Designing a minibinder against an SCP domain-containing protein

The target is an SCP domain-containing protein from Dehalococcoides mccartyi.

Target sequence: MLNSYAIHRLINKRRKQIYAPKLHWSFKLYRLAKENSRIMAKTGGMHPSSKSEYSECVCTGPLDMSSRDVFNLWVHNPGNWEIMRNPYLVQAAVSVSRNKKGVYITWICRARADSRLFF

Starting binder sequence, the first template: VTEEDIKFAIEKGYLSEEDLKFVMDLISKFKKNGGKGHSAEEKEDFREIISIFLLQVRSALNGLDDDDEDDDQ

Computed backbone of the complex, before any changes:
Amino acid sequence: MLNSYAIHRLINKRRKQIYAPKLHWSFKLYRLAKENSRIMAKTGGMHPSSKSEYSECVCTGPLDMSSRDVFNLWVHNPGNWEIMRNPYLVQAAVSVSRNKKGVYITWICRARADSRLFF
Amino acid sequence: VTEEDIKFAIEKGYLSEEDLKFVMDLISKFKKNGGKGHSAEEKEDFREIISIFLLQVRSALNGLDDDDEDDDQ
């Protein structure tokens, strides 16, 4: 079954296995990821991230694609895996959008925000 | 799902205070307008956000961690 939060859990489980800090879900990042996934579903193609302060992984696939299928595709892609294992990441979220042709998934993450140092 | 359940989920780290504020502000926004003035897309996002929020709380209550069963080992 394909579920955005299930993908988030798989990523955190793998990060635990490699001793990387757990990522906190962020509904703000969820909105950004959803915006990107909807654009990909509308255009039928990959869409570049709109913000340079975030990292992202994107995926498209058939309508029967599972959460584990998405996770495995990202883990086995060296560029995506490099982002996913980054020990400085602190927040993330995943979104899924669908059209007649398939599913369009975006994972967005951010590294430690130095803005907390200014309070 | 109760306020006590939510507080427990925050204490256990399943739900951040930032996300709780986000969800509460969103609920207030939808209640204030009686649901009027929101697009179908906004309403879909609202339902999904609430669903994920409830899943986070239920995971805390069951002791689940990233697909773990609630068998407390």
């Amino acid at each position: 079954m394909l579920n955005s939060y299930a993908i988030h859990r798989l990523i955190n489980k793998r990060r635990k296995q490699i001793y990387a800090p757990k990522l906190h879900w962020s509904f703000k990042l969820y909105r950004l990821a959803k915006e990107n996934s909807r654009i990909m579903a509308k255009t039928g193609g990959m869409h570049p991230s709109s913000k340079s302060e975030y990292s992202e992984c994107v995926c498209t696939g058939p309508l029967d694609m599972s959460s584990r299928d998405v996770f495995n595709l990202w883990v086995h892609n060296p560029g995506n895996w490099e982002i996913m294992r980054n020990p400085y990441l602190v927040q993330a979220a995943v979104s899924v959008s669908r059209n007649k042709k398939g599913v369009y998934i975006t994972w967005i993450c951010r590294a430690r925000a130095d803005s907390r140092l200014f309070f | 799902v109760t306020e006590e359940d939510i507080k427990f989920a925050i204490e256990k780290g399943y739900l951040s205070e930032e996300d709780l504020k986000f969800v509460m502000d969103l609920i207030s926004k939808f209640k204030k307008n009686g649901g009027k003035g929101h697009s179908a897309e906004e309403k879909e996002d609202f339902r999904e956000i609430i669903s994920i929020f409830l899943l986070q709380v239920r995971s805390a209550l069951n002791g689940l961690d990233d697909d773990d069963e609630d068998d407390d080992q």

All structures and outcomes here are computed predictions of the binding interface, not measurements.

Problem. In the binder's third helix, E44 has no stable partner, while D45 forms a salt bridge with target R38. What do E44L and D45S do together?

Solution. They are predicted to diminish binding, so the template stays. L44 finds no partner either, and S45 hydrogen bonds to target K34. Serine cannot form the R38 salt bridge, and binder D65 also loses its bridge to target K22, so lost charge pairing is a plausible cause.

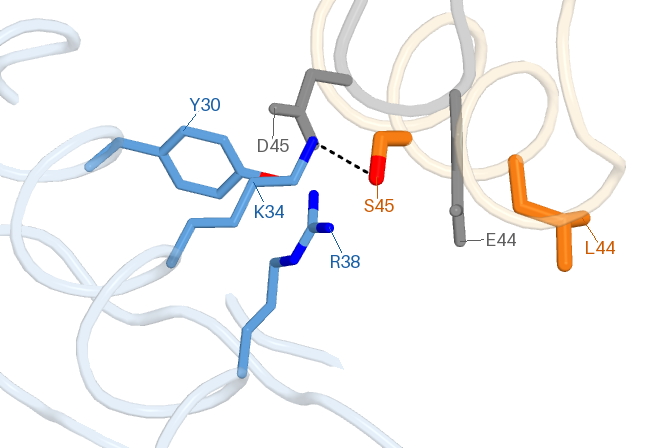
D45S and E44L near target Y30, K34 and R38, with old side chains gray, new ones orange and target residues blue. In every panel, a dashed line is a polar contact in that particular model; the description keeps to bonds found in a majority of the models.

Problem. On the same helix, E48 lies against target Y30, hydrogen bonds to it and pairs with K34. Binder I49 rests on target F27 and Y30. What follows from E48L with I49L?

Solution. The modelled interaction gets weaker, and neither edit is kept. The leucines preserve the ring contacts, but L48 cannot make glutamate's polar bonds, which may be the cost. Binder D45 also trades target R38 for Y30, and binder D19 loses its hydrogen bond to the target backbone.

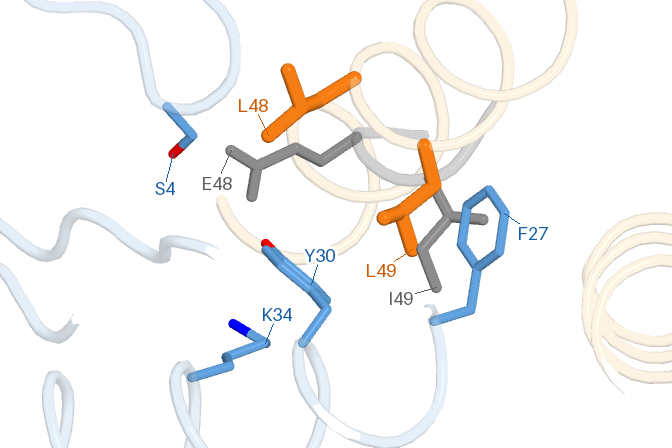
E48L and I49L with target F27, Y30 and K34.

Problem. Binder E48 engages both Y30 and K34 of the target. What if E48R reverses its charge?

Solution. This edit is predicted to diminish binding and is dropped. R48 leaves both partners for a hydrogen bond to the backbone of target V96, and binder D45 parts from target R38. A positive charge probably sits poorly beside the target's lysine.

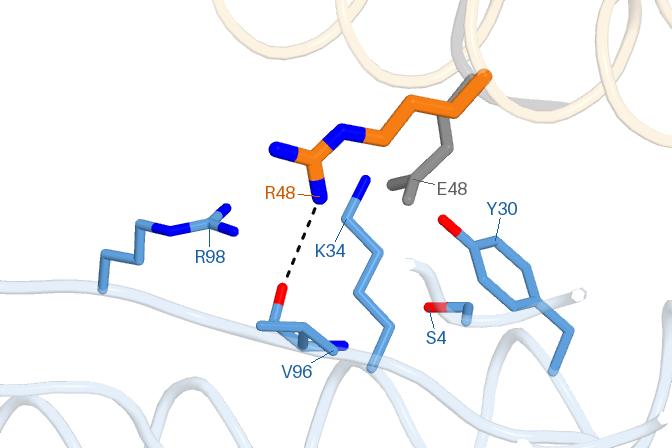
E48R with target Y30, K34 and V96.

Problem. F22, in the binder's second helix, leans on target F27 and R31. D66, in the binder's tail loop, touches target R9. How does a mutant with F22Y and D66G fare?

Solution. Predicted binding hardly changes, and the template stands. Y22 retains both partners, as one might expect from a similar ring, while G66 only grazes target R9 and K13. The aspartate seems dispensable here.

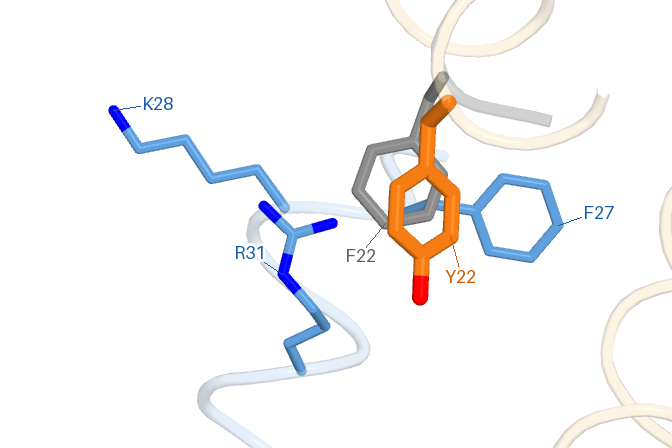
F22Y with target F27, K28 and R31.

Problem. Binder D67, also in the tail, makes no lasting contact. What comes of lengthening it with D67E?

Solution. The modelled interaction stays much the same, so D67 remains. E67 does form a salt bridge with target K16, but an exposed pair on a loop may gain little over contact with water.

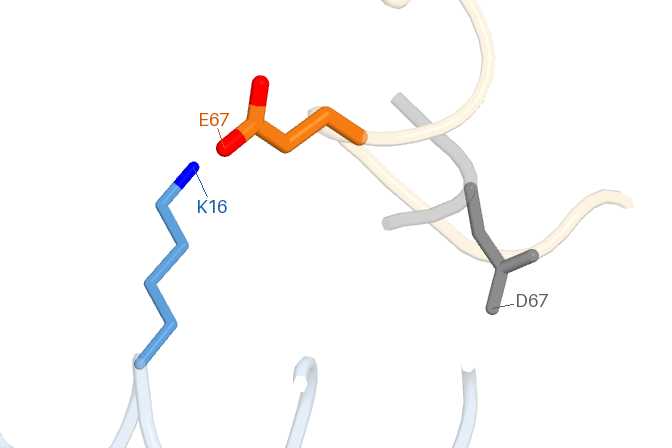
D67E with target K16, the old binder laid onto the new pose.

Problem. Binder I52, in the third helix, nestles against target Y5, W25 and F27, while E48 bonds to target Y30 and K34. What is the effect of E48V with I52K?

Solution. The modelled interaction gets much weaker, with no reliable placement of the binder, and the pair is discarded. Lysine probably brings a charge into an aromatic patch, while valine removes the polar bonds at 48. Their shares cannot be separated.

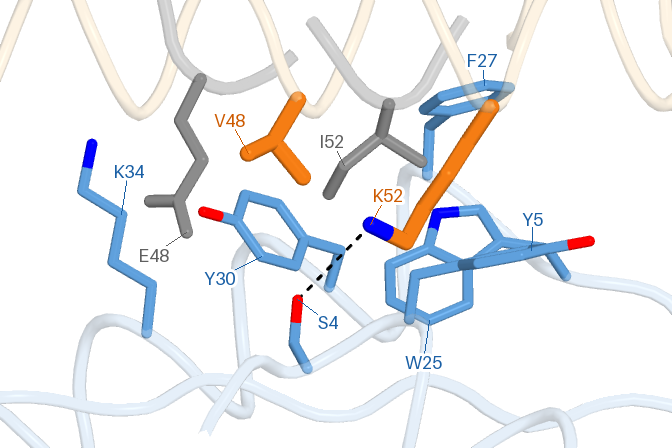
I52K and E48V with target Y5, W25, F27, Y30 and K34.

Problem. E18, in the binder's second helix, brushes target K28 and Q91. Q56, in the third, rests on target Y5. What do E18R and Q56I bring?

Solution. Predicted binding is about level, and neither is adopted. R18 has no stable partner, while I56 reaches target Y5, W25 and F27. Losses may offset that added contact, since binder I52 leaves target Y5 and binder D65 leaves target K22.

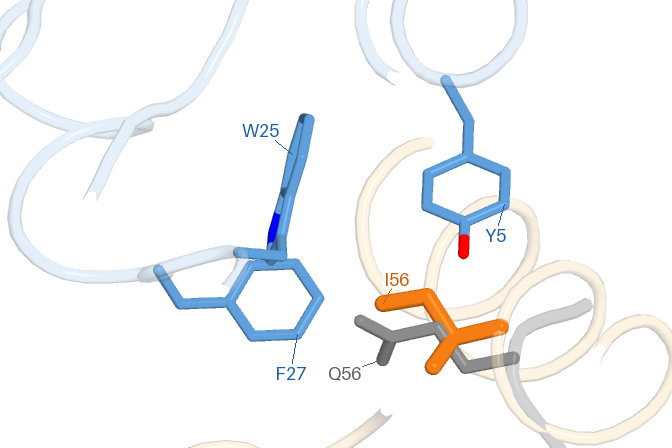
Q56I with target Y5, W25 and F27.

Problem. Binder V23, in the second helix, touches target F27, and binder D66 touches target R9. What happens with V23P and D66N?

Solution. A drop in predicted binding leaves the template in place. P23 still meets F27, but N66 has no regular partner, and binder D19 loses its hold on target S26 and F27. Proline lacks the backbone hydrogen that a helix uses, so it may distort this stretch.

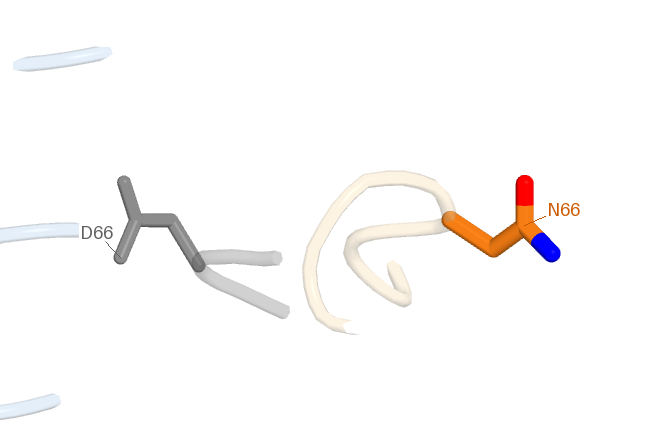
D66N, with the old binder laid onto the new pose and no target residue close enough to draw.

Problem. D19, in the binder's second helix, contacts target S26 and F27 and hydrogen bonds to the F27 backbone. Binder E48 still engages target Y30 and K34. How do D19N and E48Y compare?

Solution. The modelled interaction is essentially unchanged, and the template stays. N19 bonds to the backbones of target W25 and F27. Y48 keeps touching Y30 and hydrogen bonds to target N3 and the backbones of S4 and Y5. Gains and losses may cancel, for the K34 bridge is gone, binder D45 swaps target R38 for Y30, and binder Q56 leaves target Y5.

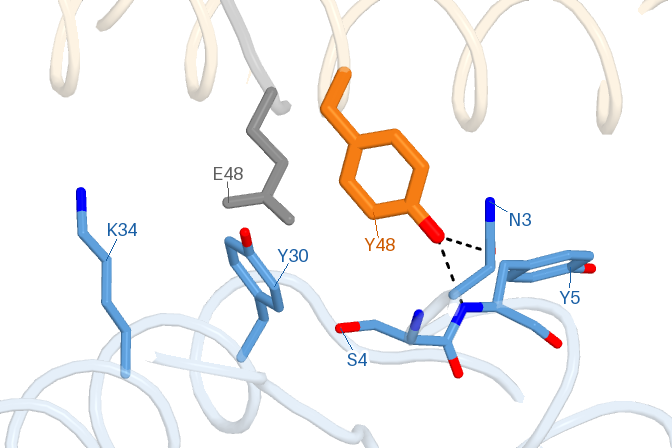
E48Y with target N3, S4, Y5, Y30 and K34.

Problem. Binder D19 lies by target S26 and F27, while E69 in the tail has no settled contact. What if D19N is paired with E69V?

Solution. The pair is predicted to boost binding, and this mutant becomes the template. N19 again bonds to the W25 and F27 backbones, probably because an amide can donate hydrogen bonds as well as accept them. V69 settles against target R9. Either edit, or both, could account for the gain.

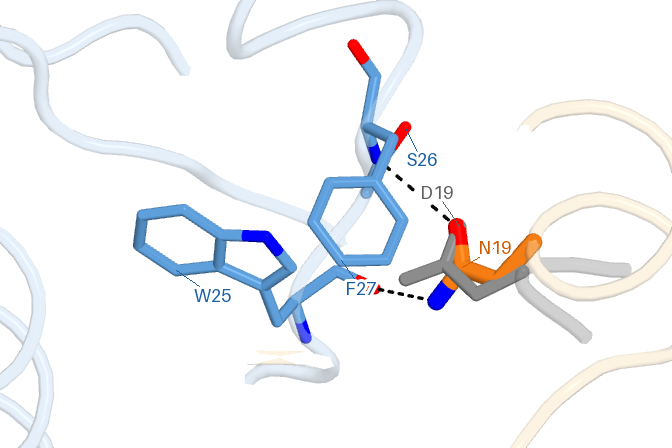
D19N with target W25, S26 and F27.

Problem. Binder F22 now touches target F27, K28 and R31, and binder I49 touches target F27 and Y30. What do F22E and I49D do?

Solution. They are predicted to diminish binding sharply and are not kept. No dependable bound structure emerges. Although the target has positive charges nearby, both edits put acids where nonpolar groups covered F27, which likely costs both packing and hydration.

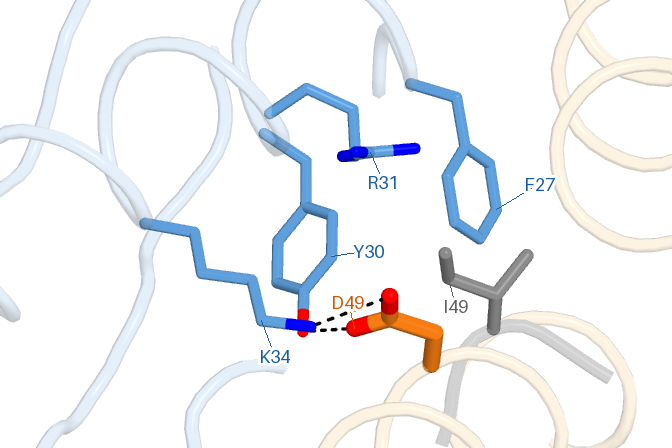
I49D with target F27, Y30, R31 and K34.

Problem. In this template, binder D67 lies along target N12, K13 and K16, forming a salt bridge with K16. Binder D71, further down the tail, skims target K13. What about D67E with D71G?

Solution. Little changes in predicted binding, and the template holds. E67 touches K13 and K16 without the salt bridge, and G71 has no lasting contact. That bridge appears to matter little.

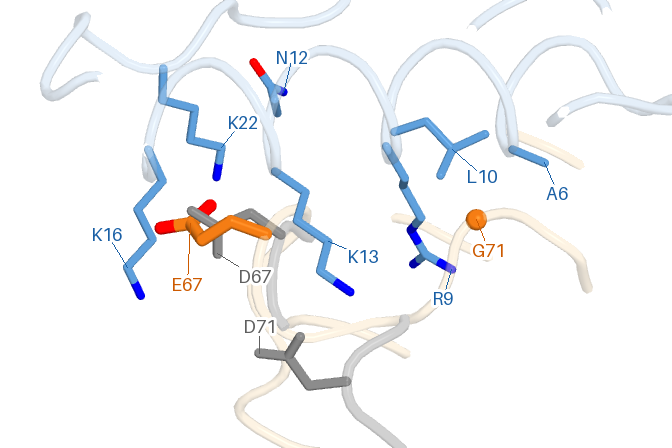
D67E and D71G with target N12, K13 and K16.

Problem. Binder E48 currently hydrogen bonds to target S4 and Y30 and lies against the Y30 ring. What does E48T do?

Solution. The modelled interaction gets weaker, so glutamate stays. T48 still touches Y30 but makes neither hydrogen bond, and binder D45 loses its bridge to target R38. Threonine is polar but probably too short to reach those partners.

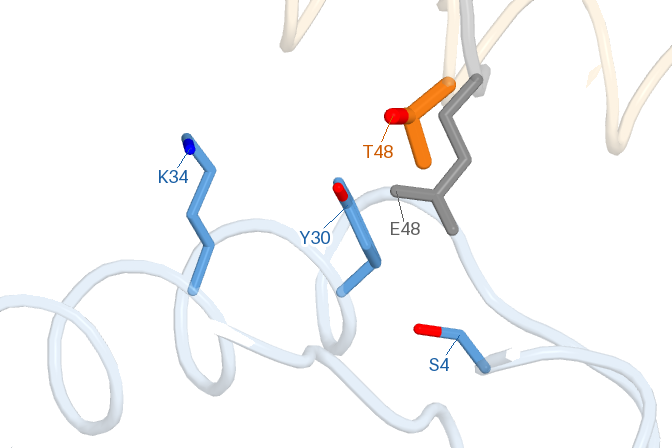
E48T with target S4, Y30 and K34.

Problem. F53, in the binder's third helix, only grazes target F27, while binder D67 contacts target N12, K13 and K16. What results from F53M with D67A?

Solution. The modelled interaction gets stronger, and both edits enter the template. M53 rests against F27, whereas A67 gives up the K16 bridge and merely brushes K13. Flexible methionine may fit the target's ring better, though neither edit is tested alone.

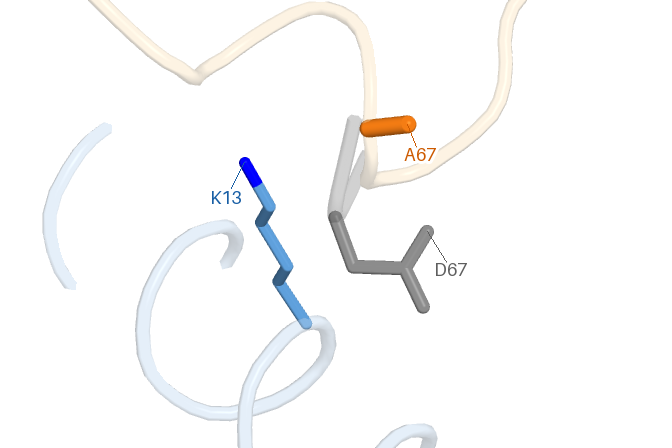
D67A with target K13, the old binder laid onto the new pose.

Problem. Binder F22 lies against target F27 and R31, and D65 in the tail pairs with target K16. How do F22I and D65S fare?

Solution. Predicted binding falls, and the template is retained. I22 touches F27 and K28 but not R31, while S65 has no stable partner. The loss of the ring, of the salt bridge or of both may be responsible.

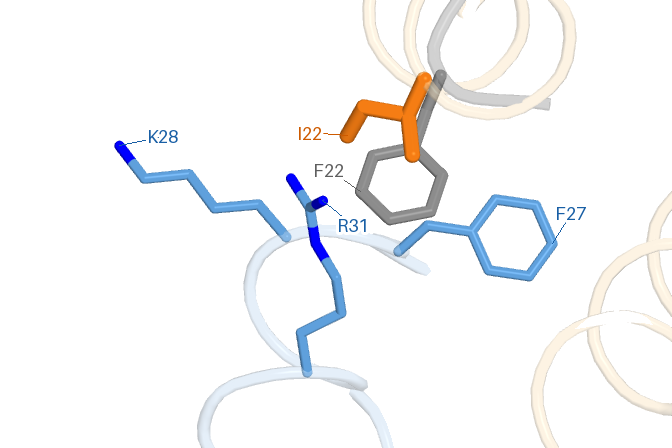
F22I with target F27, K28 and R31.

Problem. E41, in the binder's third helix, forms a salt bridge with target R38. What happens when E41N removes its charge?

Solution. The modelled interaction holds roughly steady, and E41 remains. N41 touches R38 and hydrogen bonds to it through its own backbone, while binder E18 gains a hydrogen bond to target Q91. These contacts may make up for the bridge.

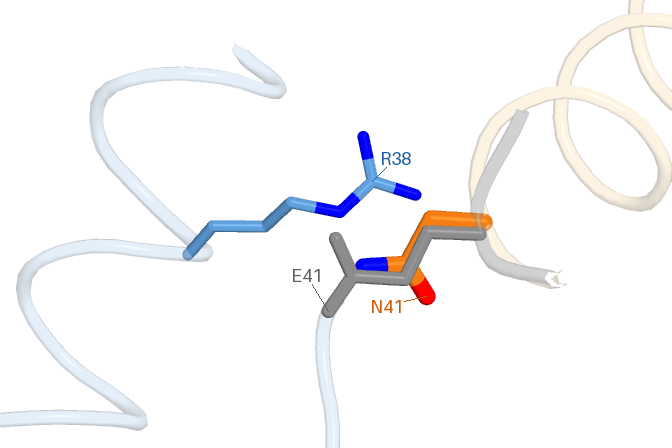
E41N with target R38.

Problem. Binder E41 pairs with target R38, and binder Q56 lightly touches target Y5, W25 and F27. What if E41N comes with Q56I?

Solution. Together they are predicted to diminish binding, and both are dropped. N41 behaves as before, and I56 lies against Y5 and W25. Since E41N alone is neutral, suspicion falls on Q56I or the combination, although Q56I with E18R was neutral on the starting template. The contacts offer no clear explanation.

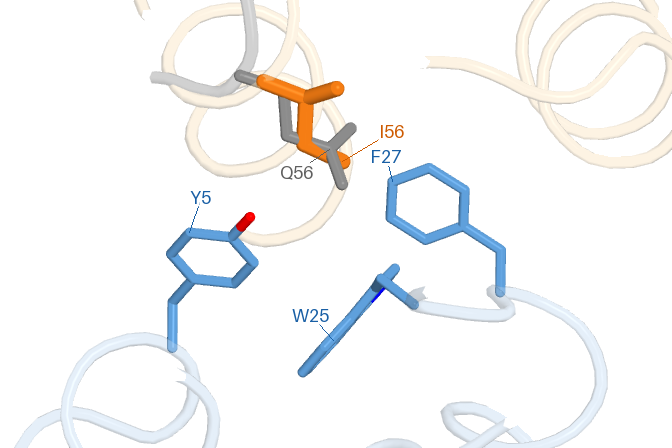
Q56I with target Y5, W25 and F27.

Problem. S59, in the binder's third helix, hydrogen bonds to target R9. What is the effect of S59L?

Solution. This single edit is predicted to boost binding and joins the template. L59 makes only faint contact with R9, but the backbone of binder D66 now bonds to that arginine, and binder A67 meets target N12. The benefit may be indirect, through a better seated tail or leucine's preference for helices.

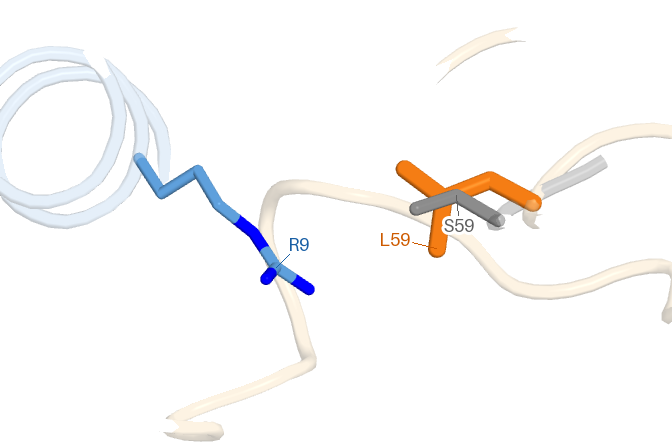
S59L with target R9.

Problem. Binder E41 touches and pairs with target R38, while L54, on the same binder helix, has no consistent target contact. What do E41N and L54R do?

Solution. The modelled interaction gets weaker, and the template stays. N41 again bonds to R38 through its backbone, and R54 finds no partner. Binder D70 loses its bridge to target K13, although binder E48 gains one to target K34 and binder L59 settles against target R9. E41N was neutral on the previous template, so L54R may disturb the binder's own fold, but the contacts do not settle this.

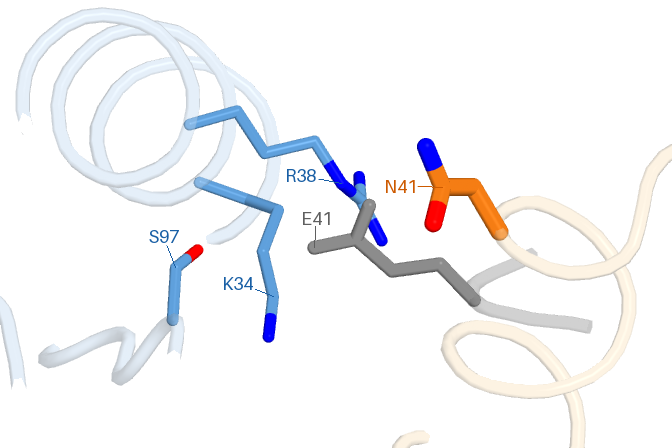
E41N with target K34, R38 and S97.

The best design overall carries D19N, F53M, S59L, D67A and E69V. It is predicted to bind much more strongly than the starting design, with a confidently modelled interface.

Final binder sequence: VTEEDIKFAIEKGYLSEENLKFVMDLISKFKKNGGKGHSAEEKEDFREIISIMLLQVRLALNGLDDADVDDDQ

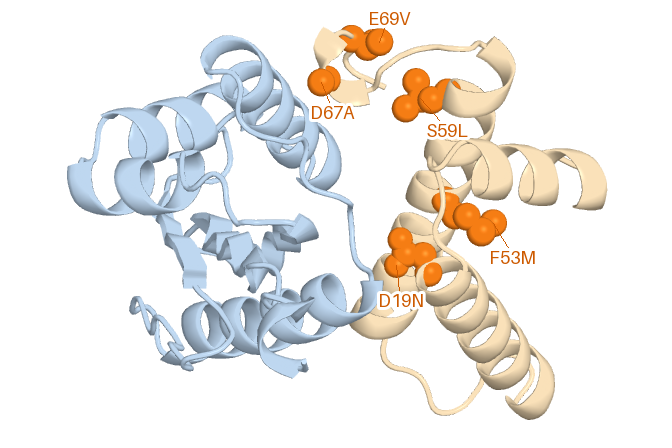
The final complex, with the target pale blue, the binder pale orange and side chains that differ from the start as orange spheres.

The predictions favor nonpolar cover for the target's aromatic residues Y5, W25, F27 and Y30, supplied by binder F22, V23, I49, I52, M53 and L55. Tyrosine also seems acceptable at 22. The largest predicted losses come from mutants that put charges at 22 and 49, or at 52, and proline at 23 also looks best avoided.

Around that patch, they favor polar side chains that reach their partners: binder N19 for the backbones of target W25 and F27, and binder E48 for target S4 and Y30. Mutants with short, aliphatic or positive residues at 48 all have weaker predicted binding, while tyrosine is tolerated alongside D19N.

At the edges, the favored design meets the target's positive charges with acids: binder E41 and D45 near target K34 and R38, binder E18 at target K28, and binder D65, D68 and D70 near target K13, K16 and K22. Not every salt bridge appears necessary, and the predictions favor a design with leucine at 59, alanine at 67 and valine at 69, facing the target helix that carries R9.